Redesigning a minibinder against a nucleotidyltransferase domain

An aspartate on a strand sits where two kinds of target surface meet, with more aspartates on one side and a hydrophobic patch on the other. The target is a nucleotidyltransferase domain protein from Negativicutes, and its partner is a helical minibinder of 82 residues. Every structure and every effect on binding described here comes from computation, not experiment.

Target sequence: MSKQTNVRENLESVIRVIQNSIDVKKIYLFGSYTDNTYTDDSDLDLCIVASLAGLRKIDILRKIRKAMMQDVDMPVDLLVYDDDEFNERVVSAATMEHKIAHEGVLLYEQ

Starting binder: QNLDGVPVSEEDVRAIVYDTMKKMSFFDLAIFNRLMELARRFAAGDKEVEKEIEEEEDQVKVLLFNKVRRRIRRLKRRLLRQ

Co-folded model of the target and the binder:
């Protein structure tokens, strides 16, 4: 299986896992896969925008990582933001949220 | 492959941490200093670093350290092949 085919399959699996784990609003791809700077050791960088309803980000990330263990066969780095938090901060160029929304690729929108 | 004993210079560690944060267009001095501390310890084979990251609540710090860790491992693999 080619490297590009494996990435696509893993990405589809990660999106499915995230959708099944949380009420997700958006998923962005960011980092090296969006600007062709990736290498064989590069990770997929995904940003999840969701309705957290008071759940802690670290607990959500642990749940998603556990669910990915069976279906995802490459390194994935995840950020998770509450929808209101993301929308408030995305307007400021100094934030990670701004970089993700403007330089990333929107993979999923509810 | 056992990479724990492969030496990595302070300059290489600093370059990896700096470039990692620069590529994300993000710089916070406290995060930079913490990443430097974790990266030095990881490069030296300190096993406690993984436990500390596992307990870290700042998701951006965890993401950045994961990238730093991969880059340090890649550098060590390159050094072993020479």
């Amino acid at each position: 299986m080619s490297k590009q085919t494996n990435v696509r399959e893993n990405l589809e699996s990660v999106i499915r896992v995230i959708q099944n784990s949380i009420d997700v609003k958006k998923i962005y791809l960011f980092g090296s896969y969006t600007d062709n700077t990736y290498t064989d050791d590069s990770d997929l960088d995904l940003c999840i925008v969701a309705s957290l309803a008071g759940l802690r980000k670290i607990d959500i990330l642990r749940k998603i990582r556990k669910a990915m263990m069976q279906d995802v066969d490459m390194p994935v780095d995840l950020l998770v933001y509450d929808d209101d938090e993301f929308n408030e901060r995305v307007v400021s160029a100094a934030t990670m949220e701004h970089k993700i929304a403007h330089e990333g690729v929107l993979l999923y929108e509810q | 492959q056992n990479l724990d004993g492969v030496p990595v210079s302070e300059e290489d560690v600093r370059a990896i941490v700096y470039d990692t944060m620069k590529k994300m267009s993000f710089f916070d001095l406290a995060i930079f200093n913490r990443l430097m501390e974790l990266a030095r310890r990881f490069a030296a084979g300190d096993k406690e670093v993984e436990k500390e990251i596992e307990e870290e609540e700042d998701q951006v710090k965890v993401l950045l350290f994961n990238k730093v860790r991969r880059r340090i491992r890649r550098l060590k693999r390159r050094l072993l092949r020479q």

That aspartate is target D77. In the starting model, the binder's fourth helix runs across it, setting Q59 and L63 against target L79, and K67, R70 and R74 along target D45, D43 and D41. Binder M24 and F26 touch target F30 and M96, respectively. Each mutant is made from, and compared with, the parent sequence, meaning the best binder so far. Residues belong to the binder unless marked as the target's.

Problem: How does M24L/S25Y/E57M/Q59D change binding to the target?

Solution: It sharply erodes predicted binding, so the parent sequence stays. Q59 had rested on target L79 and hydrogen-bonded to the backbone of target V80, whereas the mutant cannot be placed reliably. A shorter, charged aspartate may suit that spot poorly, though the other substitutions could share the blame.

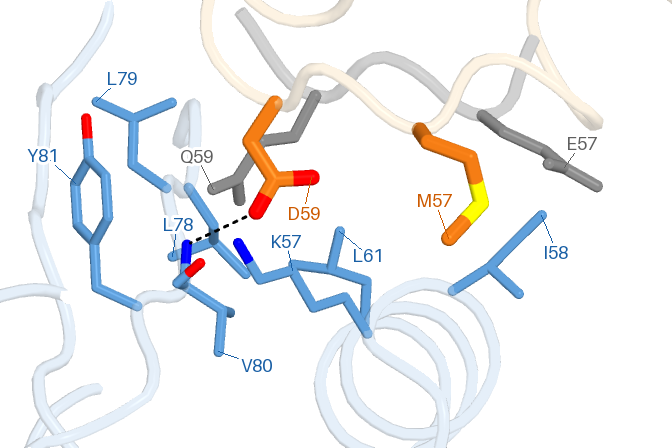
Q59D and E57M, with old side chains in gray, new ones in orange, and target residues including K57, L79 and V80 in blue. Throughout, dashed lines are the polar contacts of just the one model drawn; the text follows the consensus of the predictions, so the two can differ.

Problem: Does V13I/D46E/K47E make this a better binder?

Solution: No, it is predicted to be about the same and is set aside. These positions, in the first helix, a loop and the third helix, make no lasting target contact before or after, which probably explains why even a charge reversal is tolerated.

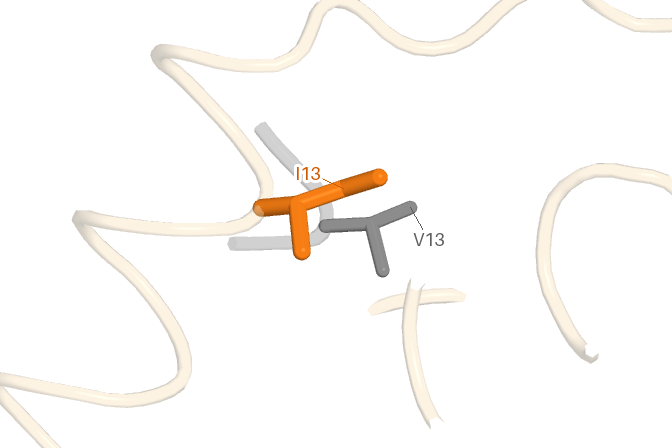
V13I, with no target residue near enough to draw.

Problem: Does S25G/L63F/N66R weaken or strengthen binding?

Solution: It strengthens predicted binding and becomes the parent sequence. In the fourth helix, L63 touched target D77 and L79, and the larger phenylalanine also reaches target F30, D45 and L78. N66 only grazed target D77, whereas arginine forms a salt bridge with it, despite lying against the like-charged target R65. V62 now meets target I58, while loop position 25 still just brushes target K99. Both fuller packing and charge pairing plausibly help, but neither is tested alone.

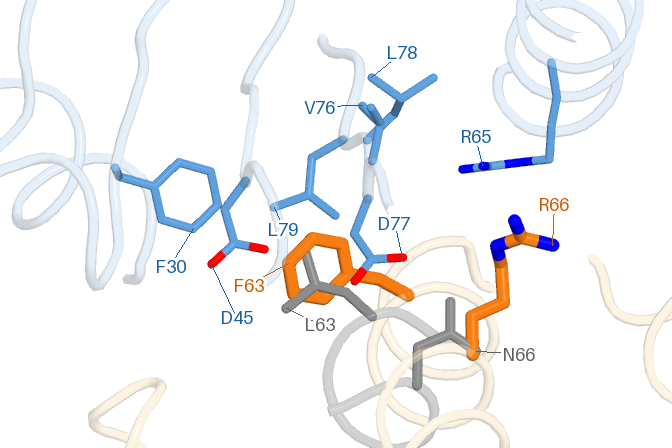
L63F and N66R with target F30, D45, R65, D77 and L79.

Problem: Is M24L/V62T predicted to improve on the parent sequence?

Solution: No, it is a large step backward and is dropped. In the first helix, leucine keeps methionine's contact with target F30 but not with target M96. In the fourth, threonine loses valine's hold on target I58, perhaps because a hydroxyl is a poor substitute for a methyl against a hydrophobic side chain.

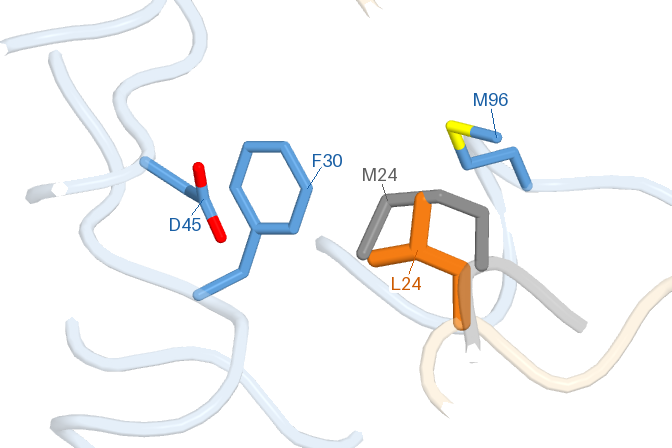
M24L with target F30, D45 and M96.

Problem: Should E54T/Q59Y/R70E be considered a gain-of-binding mutant?

Solution: No, it loses much of its predicted binding and is discarded. E54, in the third helix, had paired with target R62, R70 with target D43 and D77, and Q59 with the backbone of target V80. No dependable arrangement emerges for the mutant. Glutamate facing aspartates is one likely cause, since it would turn attraction into repulsion.

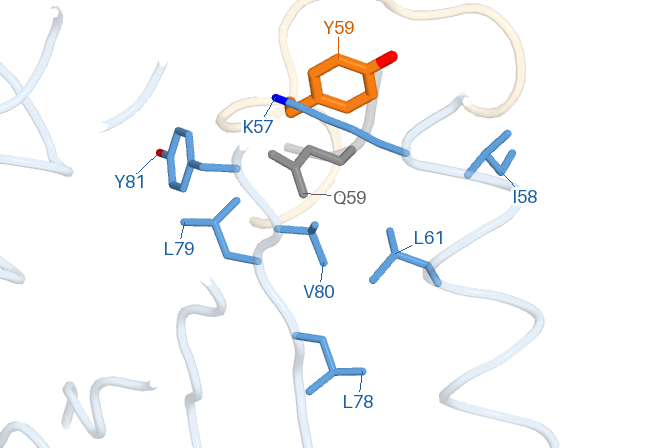
Q59Y with target K57, L61, L79 and V80.

Problem: What does Y18L/L64F do to binding?

Solution: It boosts modelled binding, and both substitutions are carried forward. Position 18, in the first helix, stays clear of the target. Position 64, in the fourth, goes from no stable contact to a glancing one with target M96, while F63 loses touch with target D45 and L78. The contacts do not explain this gain.

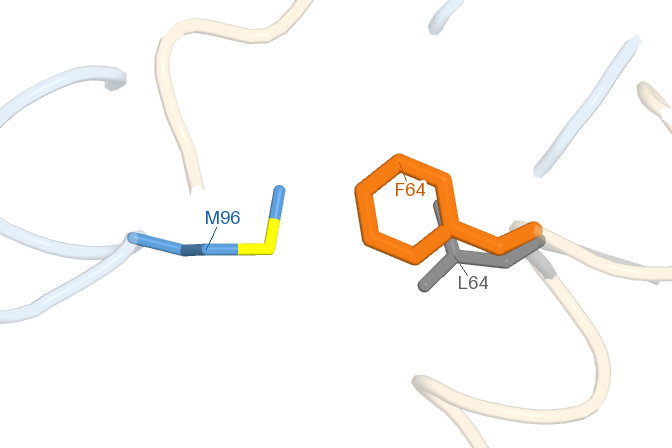
L64F with target M96.

Problem: Does E54M/E56L/F63D make a better binder?

Solution: No, a far worse one is predicted, and it is not kept. The model finds no trustworthy placement. Aspartate at 63 would remove the ring from target F30 and L79 and put negative charge beside target D77, a plausible double penalty. Methionine also cannot reproduce the E54 salt bridge to target R62. Loop residue E56 had only skimmed the target.

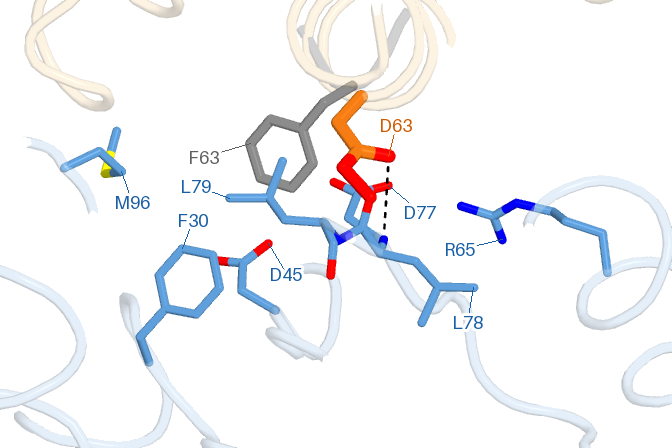
F63D with target F30, D45, D77 and L79.

Problem: With Y18L/L64F now in place, does M24L/V62T weaken or strengthen binding?

Solution: It weakens computed binding and is dropped again. Position 24 touches target F30 as either residue, but T62 once more lets go of target I58. Q59 also loses target K57, although F63 regains target D45. The repeated loss at 62 suggests that this position needs a nonpolar side chain.

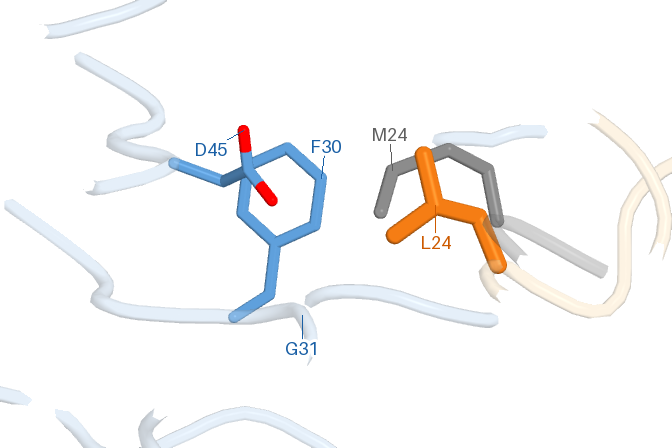
M24L with target F30, G31 and D45.

Problem: Does F26V/E57I/F63I count as a gain of binding?

Solution: No, a heavy loss is predicted, so the parent sequence stands. In the binder's loops, F26 had leaned on target M96 and E57 had paired with target R56. The mutant's position on the target is uncertain. Smaller, branched side chains may fail to cover what the rings at 26 and 63 did, and isoleucine at 57 offers no charge.

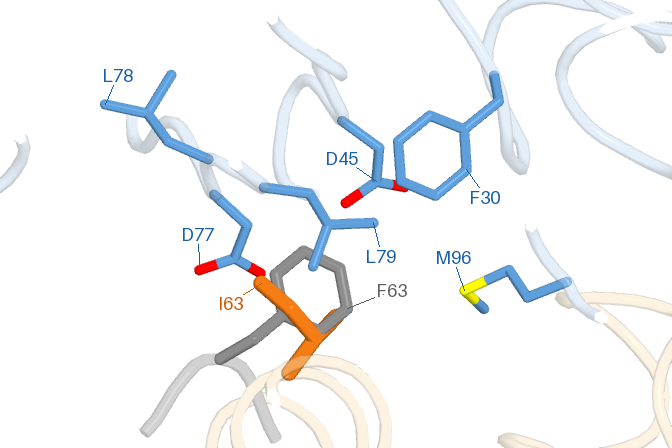
F63I with target F30, D77 and L79.

Problem: How does K67Y/R74Y change binding?

Solution: It greatly erodes predicted binding and is rejected. On the fourth helix, K67 had formed salt bridges with target D43, D45 and D77, and R74 had held both the side chain and backbone of target D41. The mutant yields no convincing complex, probably because neutral tyrosines cannot balance this concentration of negative charge.

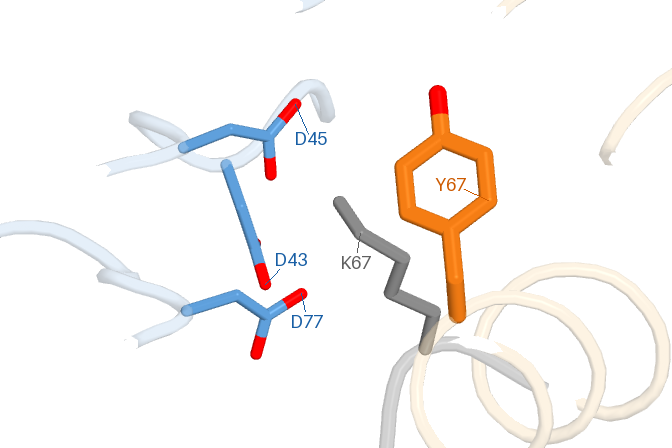
K67Y with target D43, D45 and D77.

Problem: Is the binder better with F63T/R66P/R70Q?

Solution: No, it is predicted to be much worse and goes no further. No binding mode is clear, and each substitution is suspect. Threonine lacks the ring that covered target F30 and L79, proline tends to disrupt a helix, and removing these arginines gives up salt bridges to target D43 and D77.

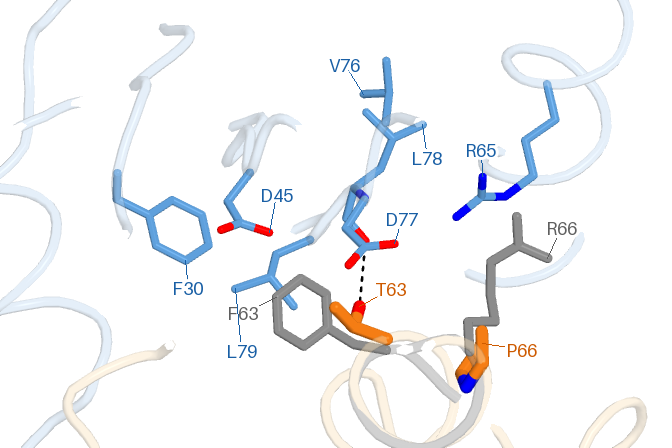
F63T and R66P with target F30, R65, D77 and L79.

Problem: Does E10D/M24L weaken or strengthen binding?

Solution: Neither; predicted binding is roughly steady, and the parent sequence is retained. Position 10, in the first helix, remains off the interface, and leucine meets target F30 as methionine did. F63 picks up target D45 and L78, while E54 loses its salt bridge to target R62. With M24L apparently tolerated, V62T is the likelier cause of the M24L/V62T losses.

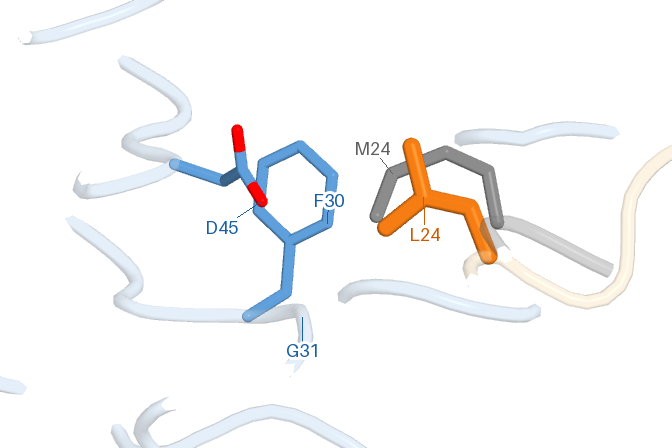
M24L beside target F30, G31 and D45.

Problem: Would M24V/G25D/D46E/R70K be expected to improve on the parent sequence?

Solution: No, it is a major step backward in the prediction and is abandoned. V24 adds contact with target M96, and D25 forms a salt bridge with target K99, though near the like-charged target E103. Position 46 stays out of contact. Lysine at 70 keeps target D43 and finds the backbone of target D41, but loses target D77 and P75. The links from E54 and E57 to target R62 and R56 also vanish. The new contacts seem unable to repay these losses.

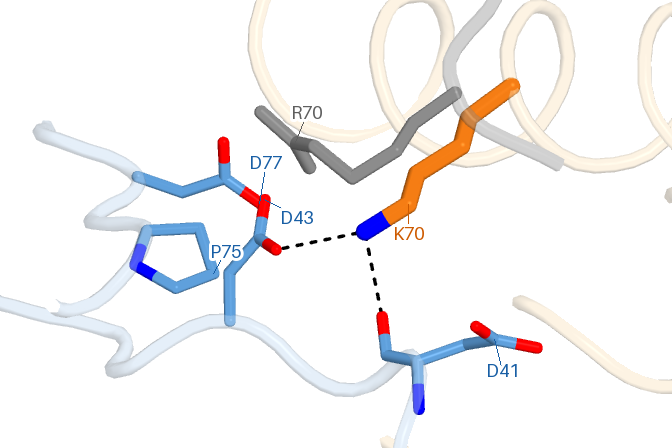
R70K with target D41, D43, P75 and D77.

Problem: Should E57W/R70K be called a gain-of-binding mutant?

Solution: No, modelled binding falls steeply, and neither substitution is kept. Tryptophan trades the salt bridge to target R56 for a faint touch on target K57. K70 again misses target D77 and P75, while E54 and V62 lose target R62 and I58. Arginine's broad charged tip may span the aspartates better than lysine can, but both R70K mutants also lose the E54 and E57 pairings, so the cause is not isolated.

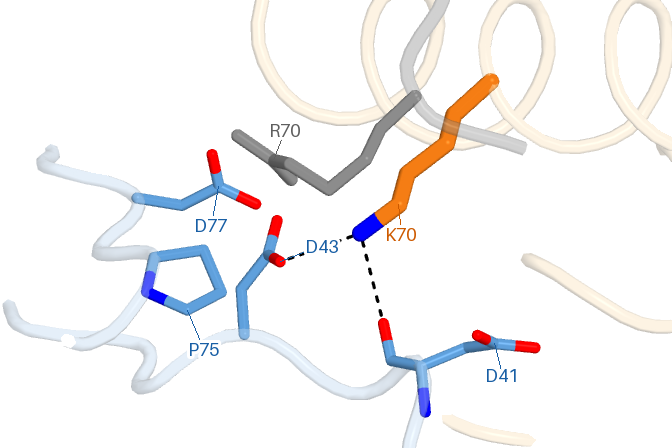
R70K beside target D41, D43, P75 and D77.

Problem: How does E54R/Q59Y/R66K/R74F change binding?

Solution: It severely erodes predicted binding, leaving the parent sequence in place. R54 no longer engages target R62, whose charge it now shares, and F74 leaves target D41. Y59 reaches target L61 but gives up target L79 and the hydrogen bond to target V80. K66 loses target D77 yet stays near the positive target R65. The combined loss of polar pairings probably explains the fall.

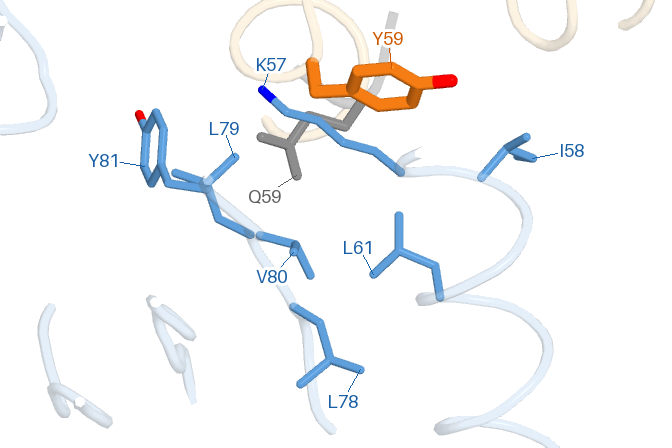
Q59Y beside target K57, L61, L79 and V80.

Problem: Does E10D/D19N/M24L/K61L make this a better binder?

Solution: Yes, it is predicted to, and it becomes the parent sequence. L24 still meets target F30, and F63 regains target D45 and L78. Positions 10 and 19 in the first helix and 61 in the fourth have no persistent target contact in either form. Since E10D/M24L alone was about neutral, D19N, K61L or both seem to matter, perhaps through the binder's own fold. Their contacts offer no explanation.

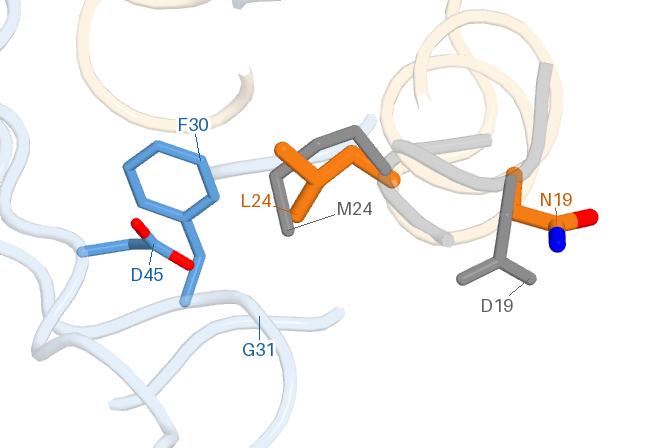
M24L and D19N with target F30, G31 and D45.

Problem: Does F26Y/R66K weaken or strengthen binding?

Solution: It weakens predicted binding greatly and is not adopted. Tyrosine still rests on target M96. Lysine loses arginine's packing against target R65 while staying close to its charge, and V62 and F63 slip away from target I58 and L78. Repulsion without compensating packing may be responsible, though the added hydroxyl at 26 cannot be excluded.

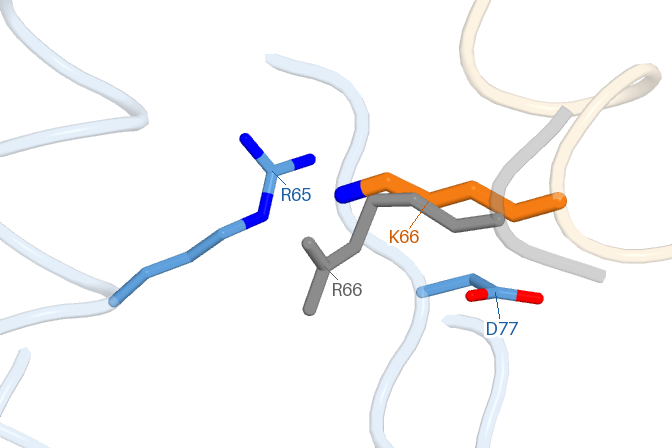
R66K with target R65 and D77.

The best design overall carries E10D/Y18L/D19N/M24L/S25G/K61L/L63F/L64F/N66R. Its interface is modelled with confidence, and it is predicted to bind far better than the starting binder.

Final sequence: QNLDGVPVSDEDVRAIVLNTMKKLGFFDLAIFNRLMELARRFAAGDKEVEKEIEEEEDQVLVFFFRKVRRRIRRLKRRLLRQ

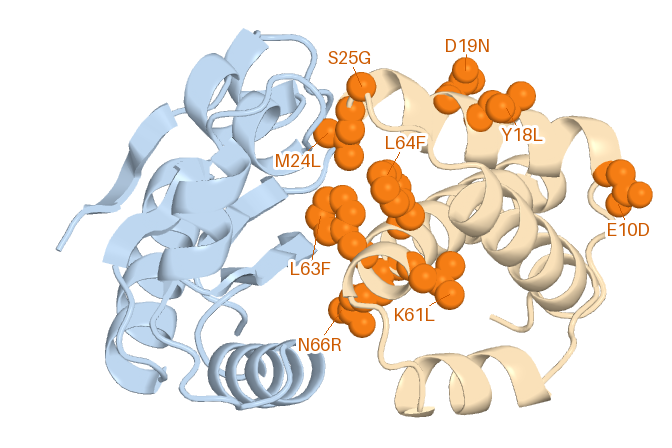
The whole final complex, with the target in pale blue, the binder in pale orange and side chains that differ from the start as orange spheres.

What does this target want from a binder? The predictions favor a fourth helix that is hydrophobic at one end of its binding face and positive at the other. That means valine at 62 against target I58 and phenylalanine at 63 across target F30 and L79, followed by arginine at 66 along target R65, and K67, R70 and R74 facing target D41, D43, D45 and D77. Around this core they favor glutamine at 59 for the backbone of target V80, glutamates at 54 and 57 near target R62 and R56, leucine or methionine at 24 on target F30, and phenylalanine at 26 on target M96.

Because the substitutions came in groups, the warnings are inferences. The predictions disfavor a polar residue at 62, a smaller or acidic one at 63, aspartate or tyrosine at 59, and proline within the binding helix. They also argue against removing or reversing the paired charges, and against assuming that lysine can stand in for arginine at 66 or 70.